# Shaping a minibinder for a putative bacterial restriction endonuclease

Target sequence: METVEETLSEYEIERKKPMPSLIHSIVQANLIFEIKLRYRTIYTVPSELNLALSDWDSVPDVCIYPKMEINVQQDVIAMTEPPLAVIEILSPTQSLQTLVDKAHKYFSLGVQSCWLVLPSLKNIYVFSDQENYEIYRESETLVDKKLNISFPLADVFK

Starting binder: QLPTSDMTLSELEGEYAILREEYELARLILARGSSERRRARVRRARRRLQRLIGSHSSETIAEVERRYDRRRRRRADDDDQ

Predicted structure:
């Protein structure tokens, strides 16, 4: 019987995160599109990639890696190299505290930037380390100085 | 005599939520370890929120706050599952 403490779905157990909502999925796809539209020749932007960083398993919504070529002979189920950036999108079932805690953990494991995306506010918080961040609203242009990434946010939340 | 705001209620709700979440973020980061930089960010976020609150009627702000608190409470309840 489903309750407030409901049994986790198979997806949530495997991925250690809640199921994405429609809005979460749309914003995730839009972010990937805007990044790849401009940077696909220098960055690889996997979504839902399993990470195994030291003793910590996670599945960030979106990762940014240096450009890599697909090698069908050496597919990887879990990446042990930290991405350059992690993008986490707040689902209706997650608190901001949970995302901040994840961001701190990612930085401790070698990630260089972390974007916390809040669809309900149409905002993105871009962290350059555990303490420093900039806030970008829907009407603004996101800037990640560490990755030299910049693009308007206007179409991300549509 | 208070100036009339140009914001619609929907725009005020949006701006309030943005500034309130910025304030909450600054507090979450301060809670992980105090520093003057973290304290200053909390103070700056609080001042911005207070300026928005002070530029609108108390009745309008109370309704906006109730809507924000309702949404925030629902999100926290869901995260505990």
């Amino acid at each position: 019987m489903e309750t407030v403490e409901e049994t986790l779905s198979e997806y949530e157990i495997e991925r250690k995160k809640p199921m994405p909502s429609l809005i979460h999925s749309i914003v995730q796809a839009n972010l990937i599109f805007e990044i790849k539209l401009r940077y696909r020749t220098i960055y690889t932007v996997p979504s839902e990639l399993n990470l195994a960083l030291s003793d910590w398993d996670s599945v960030p919504d979106v990762c940014i890696y240096p450009k890599m070529e697909i090698n069908v002979q050496q597919d990887v189920i879990a990446m042990t190299e930290p991405p350059l950036a992690v993008i986490e999108i707040l689902s209706p079932t997650q608190s901001l505290q949970t995302l901040v805690d994840k961001a701190h953990k990612y930085f401790s494991l070698g990630v260089q930037s972390c974007w916390l995306v809040l669809p309900s506010l149409k905002n993105i918080y871009v962290f350059s380390d555990q303490e420093n961040y900039e806030i970008y609203r829907e009407s603004e242009t996101l800037v990640d100085k560490k990755l030299n990434i910049s693009f308007p946010l206007a179409d991300v939340f549509k | 005599q208070l100036p009339t705001s140009d914001m619609t209620l929907s725009e005020l709700e949006g701006e309030y939520a943005i500034l309130r979440e910025e304030y909450e973020l600054a507090r979450l980061i301060l809670a992980r370890g105090s520093s003057e930089r973290r304290r200053a960010r909390v103070r700056r976020a609080r001042r911005r929120l207070q300026r928005l609150i002070g530029s609108h009627s108390s009745e309008t702000i109370a309704e906006v706050e109730r809507r924000y608190d309702r949404r925030r409470r629902r999100r926290a309840d869901d995260d505990d599952q």

Every structure and outcome here is a computed prediction, untested by experiment.

## Candidate 1

Would the binder hold the target more firmly with p.Glu15Tyr, p.Glu22Ala and p.Ala26Gly? In its first helix, Glu15 forms a salt bridge with the target's Arg137, Glu22 rests against Ile135, and Ala26 grazes Tyr133. (Throughout, mutated residues are the binder's and their partners the target's.)

No, far less firmly, the prediction says. No reliable pose emerges, perhaps because Arg137 loses its acidic partner and glycine loosens the helix.

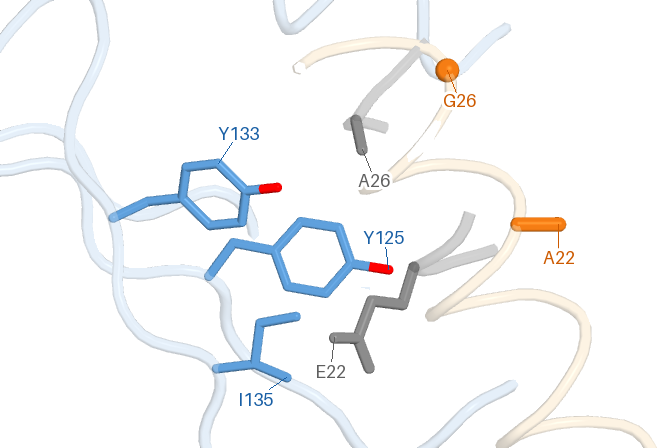
p.Glu22Ala and p.Ala26Gly, overlaid on the earlier pose near Tyr125, Tyr133 and Ile135, with old side chains gray, new ones orange and target residues blue. These views use one predicted model apiece and draw its polar contacts as dashes; only those that persist from model to model count as bonds in the text.

## Candidate 2

Together, p.Leu25Val, p.Leu28Tyr and p.Arg37Lys would impair recognition: true? Leu25 lies against Leu96, Tyr125, Phe127 and Tyr133, and Leu28 against Leu96 and Gln97. Second-helix Arg37 touches Glu131 and hydrogen-bonds to Asn132.

Not true; predicted recognition improves, and all three carry forward as the running best. Val25 keeps Leu96 and Tyr125, and Lys37 keeps the Asn132 bond. Tyr28 covers Gln97 and Val100 and hydrogen-bonds to Asp101, plausibly suiting this partly greasy, partly polar target helix.

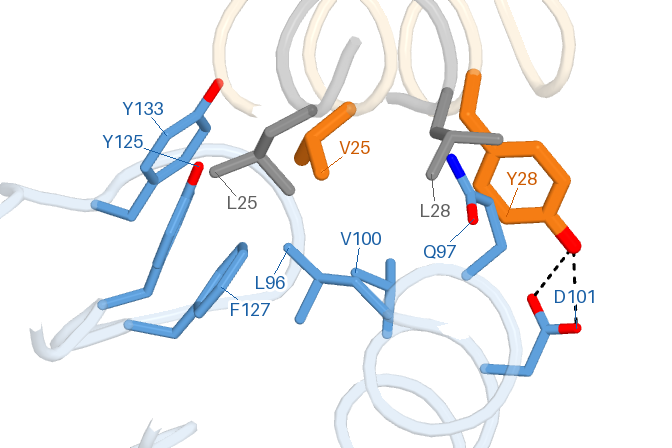
p.Leu25Val and p.Leu28Tyr beside Leu96, Val100, Asp101 and Tyr125.

## Candidate 3

Are p.Val25Ile, p.Tyr28Ala and p.Ile29Val expected to enhance or reduce affinity? Val25 and Tyr28 make the contacts just described, while Ile29 nestles against Val100, Phe127 and Tyr133.

Expected to reduce it. Ile25 keeps the same partners, but Ala28 cannot reach Asp101, and Val29 trades Val100 and Tyr133 for Glu131. The smaller side chains probably fill the interface less well.

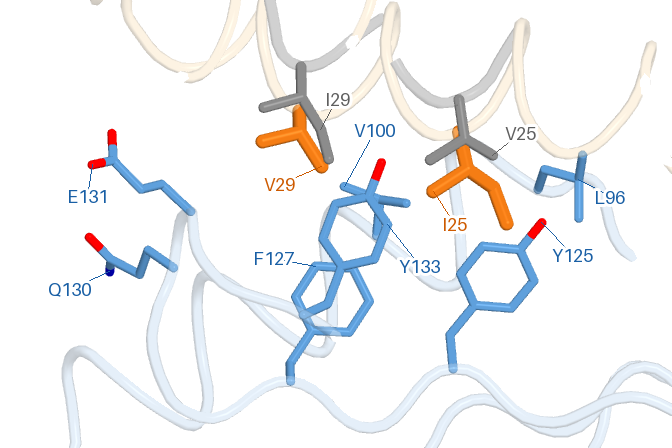
p.Val25Ile and p.Ile29Val beside Leu96, Val100, Tyr125 and Phe127.

## Candidate 4

Would p.Tyr28Leu, p.Arg32Thr and p.Arg41Leu firm up the hold? Tyr28 and Arg32 both bond to Asp101, Arg32 also to His104, and second-helix Arg41 to the backbone of Tyr133.

No, the modelled hold is much weaker. The replacements still touch the target, but all those polar links vanish, a likely cost.

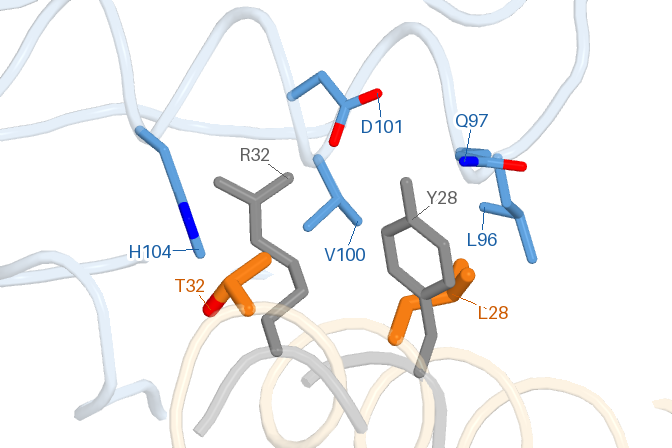
p.Tyr28Leu and p.Arg32Thr beside Val100, Asp101 and His104.

## Candidate 5

Is it true that p.Arg38Lys, p.Arg41Ile and p.Asp79Arg would impair recognition? Arg38 forms a salt bridge with Glu131, Arg41 bonds to Tyr133, and third-helix Asp79 brushes Thr93.

True, predicted recognition suffers. Lys38 loses the bridge, while Ile41 and Arg79 only skim the target. Isoleucine's side chain cannot donate a hydrogen bond, which may contribute.

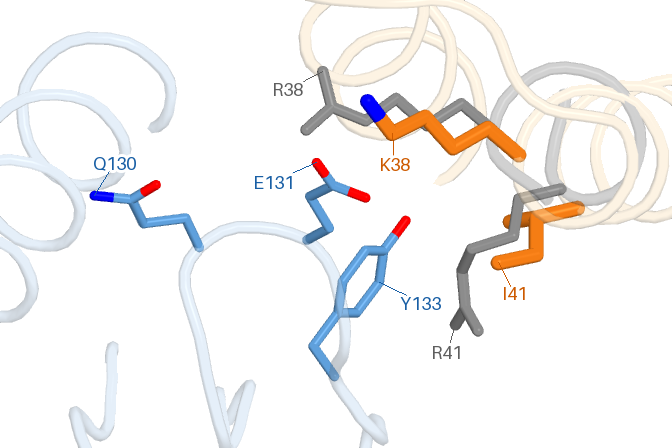
p.Arg38Lys and p.Arg41Ile beside Glu131 and Tyr133.

## Candidate 6

Should p.Glu21Asn, p.Tyr28Arg and p.Asp78Met raise or lower affinity? Glu21 leans on Leu121, Tyr28 spans Gln97, Val100 and Asp101, and Asp78 has no stable partner.

They are expected to lower it sharply, with no dependable pose. Arginine may substitute poorly for a ring over Val100.

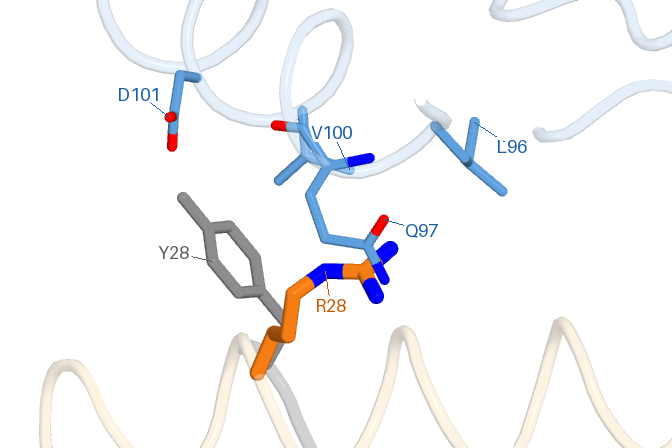
p.Tyr28Arg, overlaid on the earlier pose near Gln97, Val100 and Asp101.

## Candidate 7

With p.Ile18Glu, p.Arg38Lys and p.Arg75Asp, would the binder grip more firmly? Ile18 contacts Leu121, Arg38 pairs with Glu131, and third-helix Arg75 meets Pro92.

No, the computed grip is far weaker. Lys38 keeps its bridge and Asp75 makes only glancing contact. Glu18 pairs with Arg137 while Glu15 lets go, so hydrophobic packing seems sacrificed merely to relocate a salt bridge.

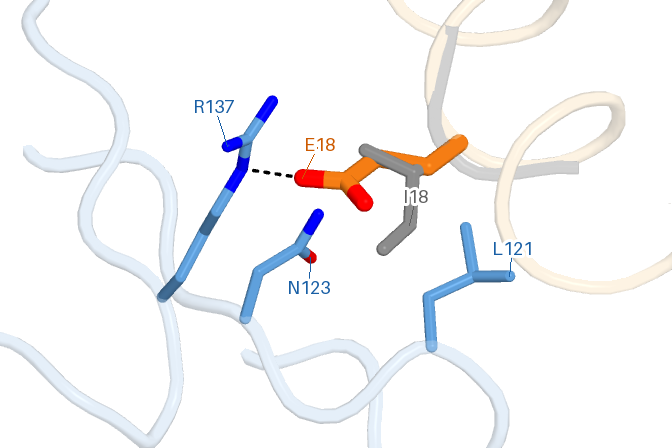
p.Ile18Glu beside Leu121, Asn123 and Arg137.

## Candidate 8

Recognition would suffer from p.Glu15Gln, p.Ile29Val and p.Arg32Lys: true? Glu15 pairs with Arg137, Ile29 meets Val100, Phe127 and Tyr133, and Arg32 links Asp101 and His104.

True, and the predicted loss is large. Neutral Gln15 disengages, Val29 hardly reaches the target, and Lys32 keeps the Asp101 bridge without the His104 hydrogen bond. These losses probably add up.

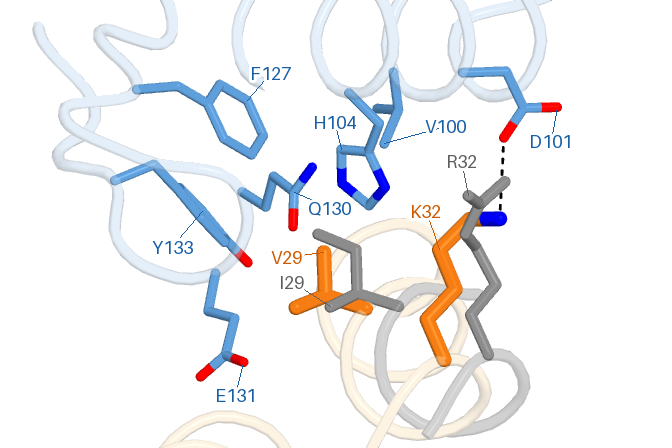
p.Ile29Val and p.Arg32Lys beside Asp101, His104 and Phe127.

## Candidate 9

Are p.Glu21Met, p.Ile29His and p.Asp78Asn affinity-enhancing or affinity-reducing? Glu21 touches Leu121, Ile29 sits among Val100, Phe127 and Tyr133, and Asp78 is unengaged.

Expected to be strongly reducing, with no trustworthy pose. Polar histidine may fit badly in that hydrophobic patch.

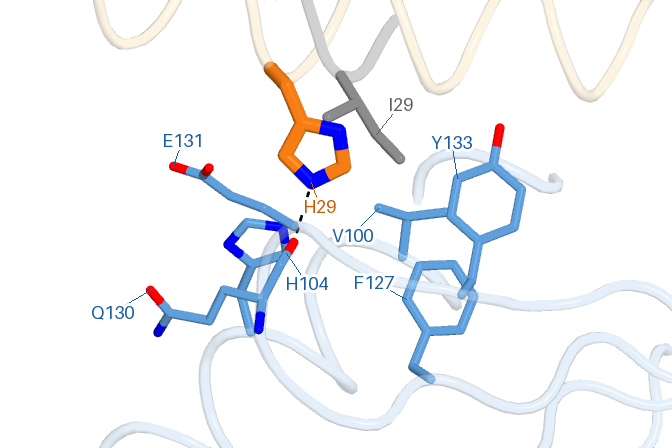
p.Ile29His beside Val100, Phe127 and Tyr133.

## Candidate 10

Would p.Val25Glu, p.Asp78Ser and p.Asp79Leu tighten the hold? Val25 rests on Leu96 and Tyr125, while the aspartates contribute little contact.

No, it is predicted to be far looser, and the pose is unresolved. Burying a charge against Leu96 is the likeliest problem.

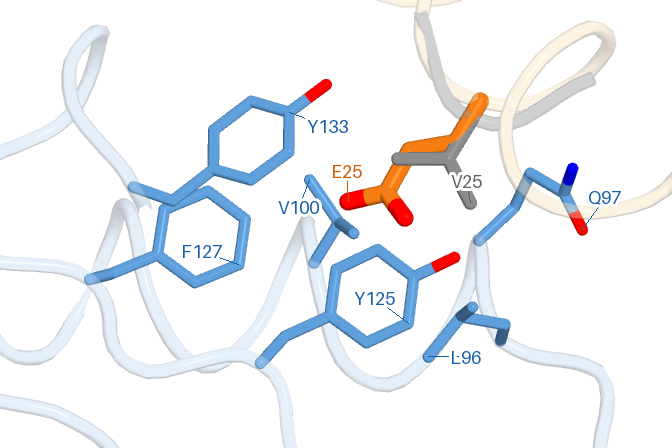
p.Val25Glu, overlaid on the earlier pose near Leu96 and Tyr125.

## Candidate 11

True or not: p.Ala26Met, p.Arg41Lys and p.Arg72His would impair recognition? Ala26 grazes Tyr133, Arg41 bonds to its backbone, and third-helix Arg72 brushes Gln97.

True, severely so in the prediction. Met26 and Lys41 both touch Tyr133 and His72 disengages. The backbone bond disappears, suggesting that positive charge alone cannot replace Arg41.

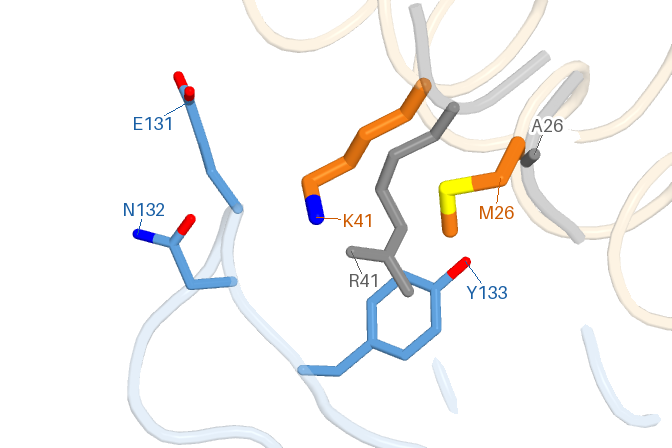
p.Arg41Lys and p.Ala26Met beside Asn132 and Tyr133.

## Candidate 12

Which way should p.Ala26Lys, p.Arg32Tyr and p.Arg41Lys move affinity? Ala26 and Arg41 adjoin Tyr133, and Arg32 engages Asp101 and His104.

Steeply downward, by prediction. Without a credible pose the cause is unclear, though Lys41 recurs from candidate 11.

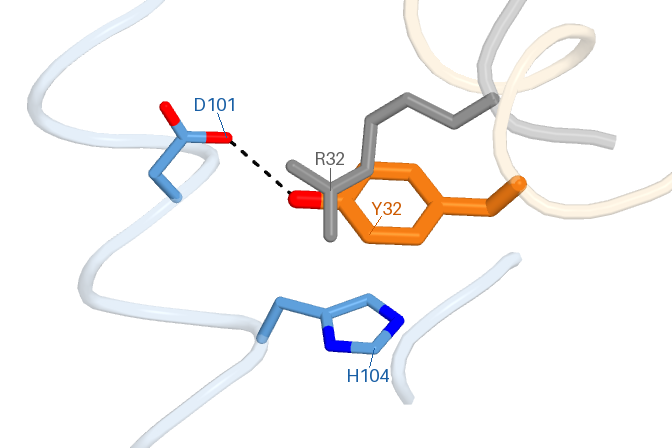
p.Arg32Tyr beside Asp101 and His104.

## Candidate 13

Would the binder hold more firmly given p.Glu22Arg, p.Tyr28Phe and p.Arg72Leu? Glu22 rests on Ile135, Tyr28 bonds to Asp101, and Arg72 skims Gln97.

No, much less firmly as modelled. Phe28 keeps its packing without the hydrogen bond, and Leu72 disengages. Arg22 brings positive charge near Arg137, so repulsion is plausible.

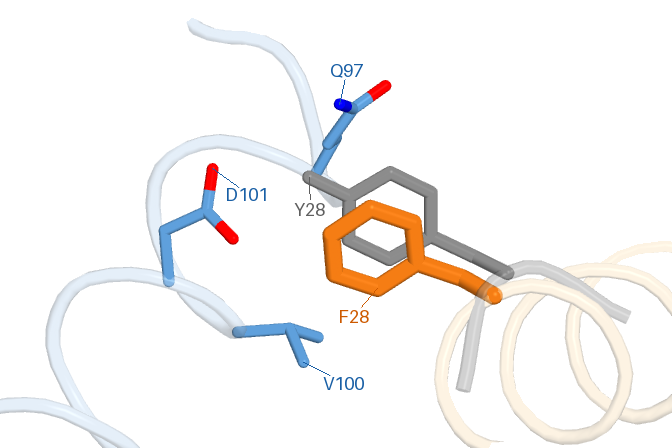
p.Tyr28Phe beside Gln97, Val100 and Asp101.

## Candidate 14

Combining p.Gly14Asn, p.Glu21Asp and p.Arg32Tyr would impair recognition: true? First-helix Gly14 has no stable partner, Glu21 touches Leu121, and Arg32 links Asp101 and His104.

Not true; predicted recognition improves, and this becomes the running best. The pose shifts: Asn14 brushes Ser120 and Leu121, Asp21 meets Leu96, and Tyr32 lies against His104 and hydrogen-bonds to Asp101, which Tyr28 releases. The binder's Ala17 now reaches Leu121, and its Val25 reaches Val100. This reseating may explain the gain, but Tyr32 also appears in candidate 12, and no mutation earns sole credit.

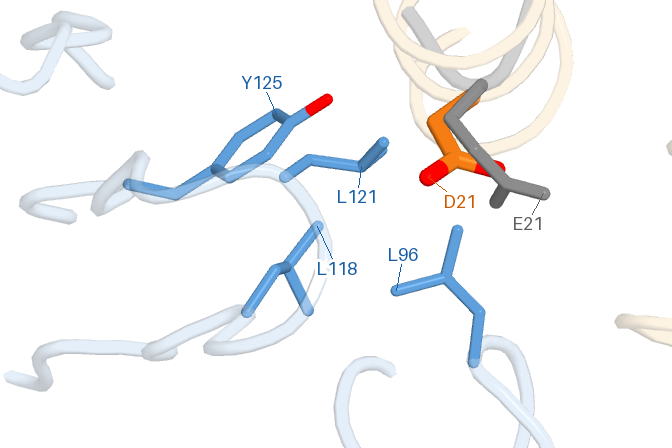
p.Glu21Asp beside Leu96, Leu121 and Tyr125.

## Candidate 15

Are p.Glu36Arg, p.Gln50Glu and p.Ile61Gln expected to enhance or reduce affinity? These second- and third-helix positions have no steady target contact.

Expected to do neither, so the running best stands. The replacements also stay clear of the target, presumably why little changes.

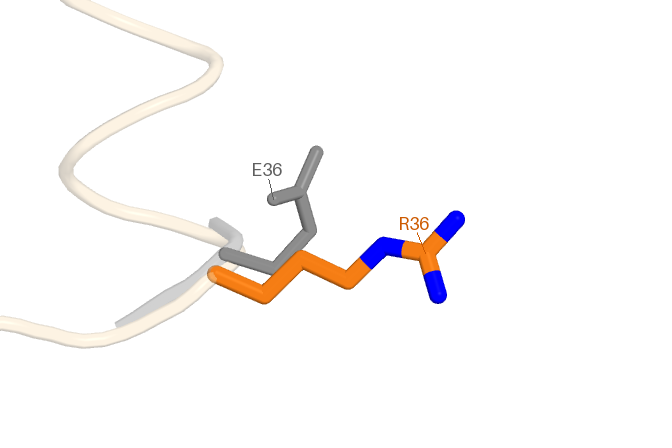
p.Glu36Arg, with no target residue near enough to draw.

## Candidate 16

Would p.Glu15Asp, p.Val25Trp and p.Arg38Lys strengthen the hold? Glu15 pairs with Arg137 and Arg38 with Glu131, while Val25 sits among Leu96, Val100, Tyr125 and Tyr133.

No, the predicted hold weakens greatly, leaving no reliable pose. Tryptophan is probably too bulky for valine's niche.

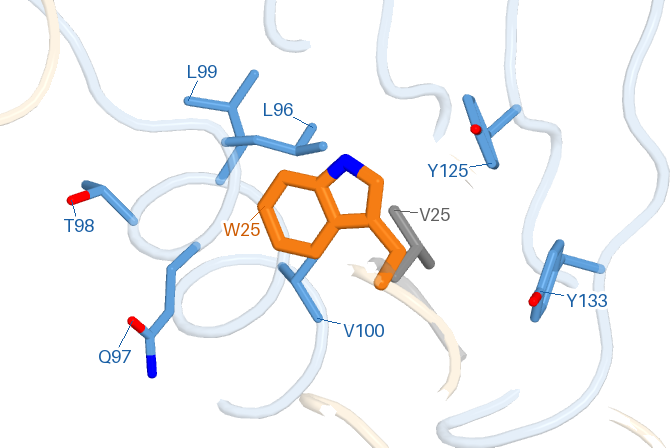
p.Val25Trp, overlaid on the earlier pose near Leu96, Val100 and Tyr125.

## Candidate 17

Is it true that p.Tyr28Phe, p.Tyr32Lys and p.Arg41Glu would impair recognition? Tyr28 covers Leu96, Gln97 and Val100, Tyr32 bonds to Asp101, and Arg41 to Tyr133.

True, predicted recognition falls sharply and the pose is uncertain. Glu41 cannot donate arginine's hydrogen bonds and may be repelled by Glu131.

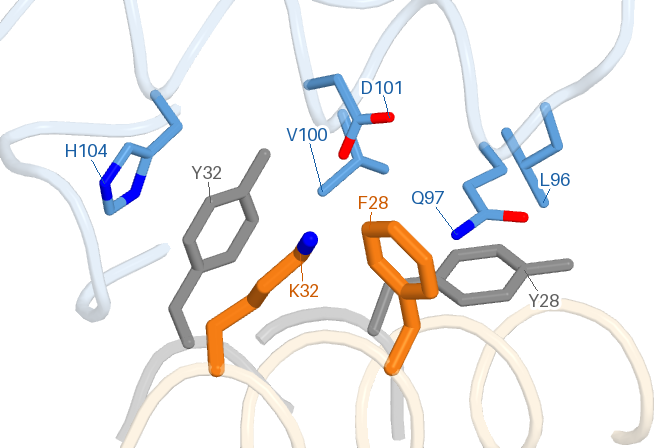
p.Tyr28Phe and p.Tyr32Lys, overlaid on the earlier pose near Val100, Asp101 and His104.

## Candidate 18

Should p.Ile18Leu, p.Tyr28Phe and p.Tyr32His enhance or reduce affinity? Ile18 touches Leu121 and Arg137, Tyr28 covers Leu96, Gln97 and Val100, and Tyr32 engages Asp101 and His104.

Neither is expected, and the running best stays. Leu18 keeps Leu121, while Phe28 and His32 preserve their predecessors' contacts. Tyr28's hydroxyl seems dispensable in this pose.

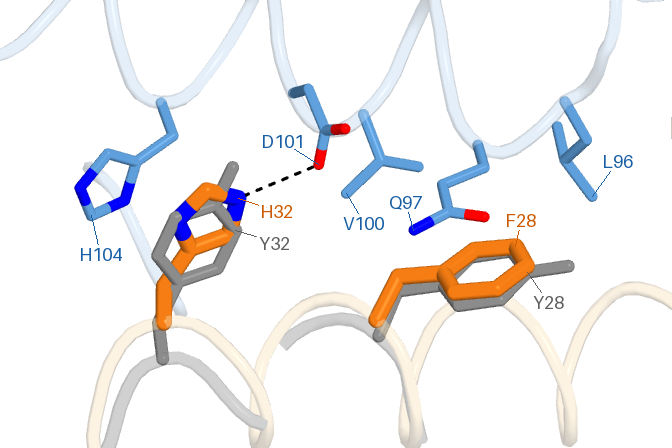
p.Tyr28Phe and p.Tyr32His beside Leu96, Val100, Asp101 and His104.

## Candidate 19

Would p.Glu15Asp, p.Tyr32His and p.Arg71Leu give a firmer hold? Glu15 pairs with Arg137, Tyr32 bonds to Asp101, and third-helix Arg71 grazes Leu121.

No, less firm by prediction. Asp15 keeps the bridge and Leu71 settles against Leu121, but His32 barely reaches Asp101, which bonds to the binder's Tyr28 instead. Since candidate 18 tolerates His32, its companions may be unsettling the fit.

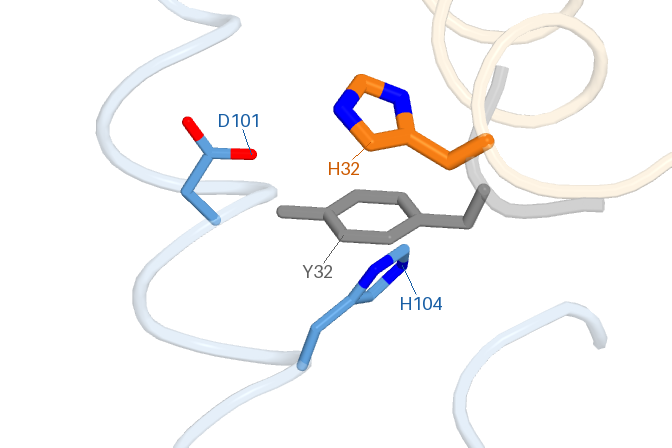
p.Tyr32His beside Asp101 and His104.

## What does this target want from a binder?

The best design is candidate 14, which includes candidate 2's mutations and is predicted to bind far better than the start, with a confidently modelled interface.

Final binder: QLPTSDMTLSELENEYAILRDEYEVARYILAYGSSEKRRARVRRARRRLQRLIGSHSSETIAEVERRYDRRRRRRADDDDQ

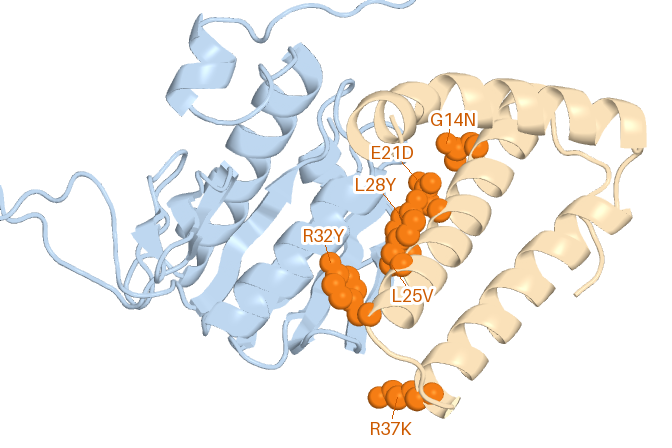
The final complex, with the target pale blue, the binder pale orange and side chains changed from the start as orange spheres.

Because mutations come in groups, individual preferences are inferences. Along the binder's first helix, the predictions favor compact hydrophobic residues at 18, 25 and 29, facing the target's Leu121, Leu96, Val100 and aromatic strand residues. They favor an aromatic ring at 28, a hydrogen-bonding ring at 32 for Asp101 and His104, and glutamate at 15 for Arg137. Short Asp21 accompanies the best pose.

On the second helix, they favor Lys37 by the target's Asn132, Arg38 for Glu131 and Arg41 for Tyr133. They disfavor charge or great bulk at 25, a smaller or polar residue at 29, positive charge at 22, and every replacement tried for Arg41.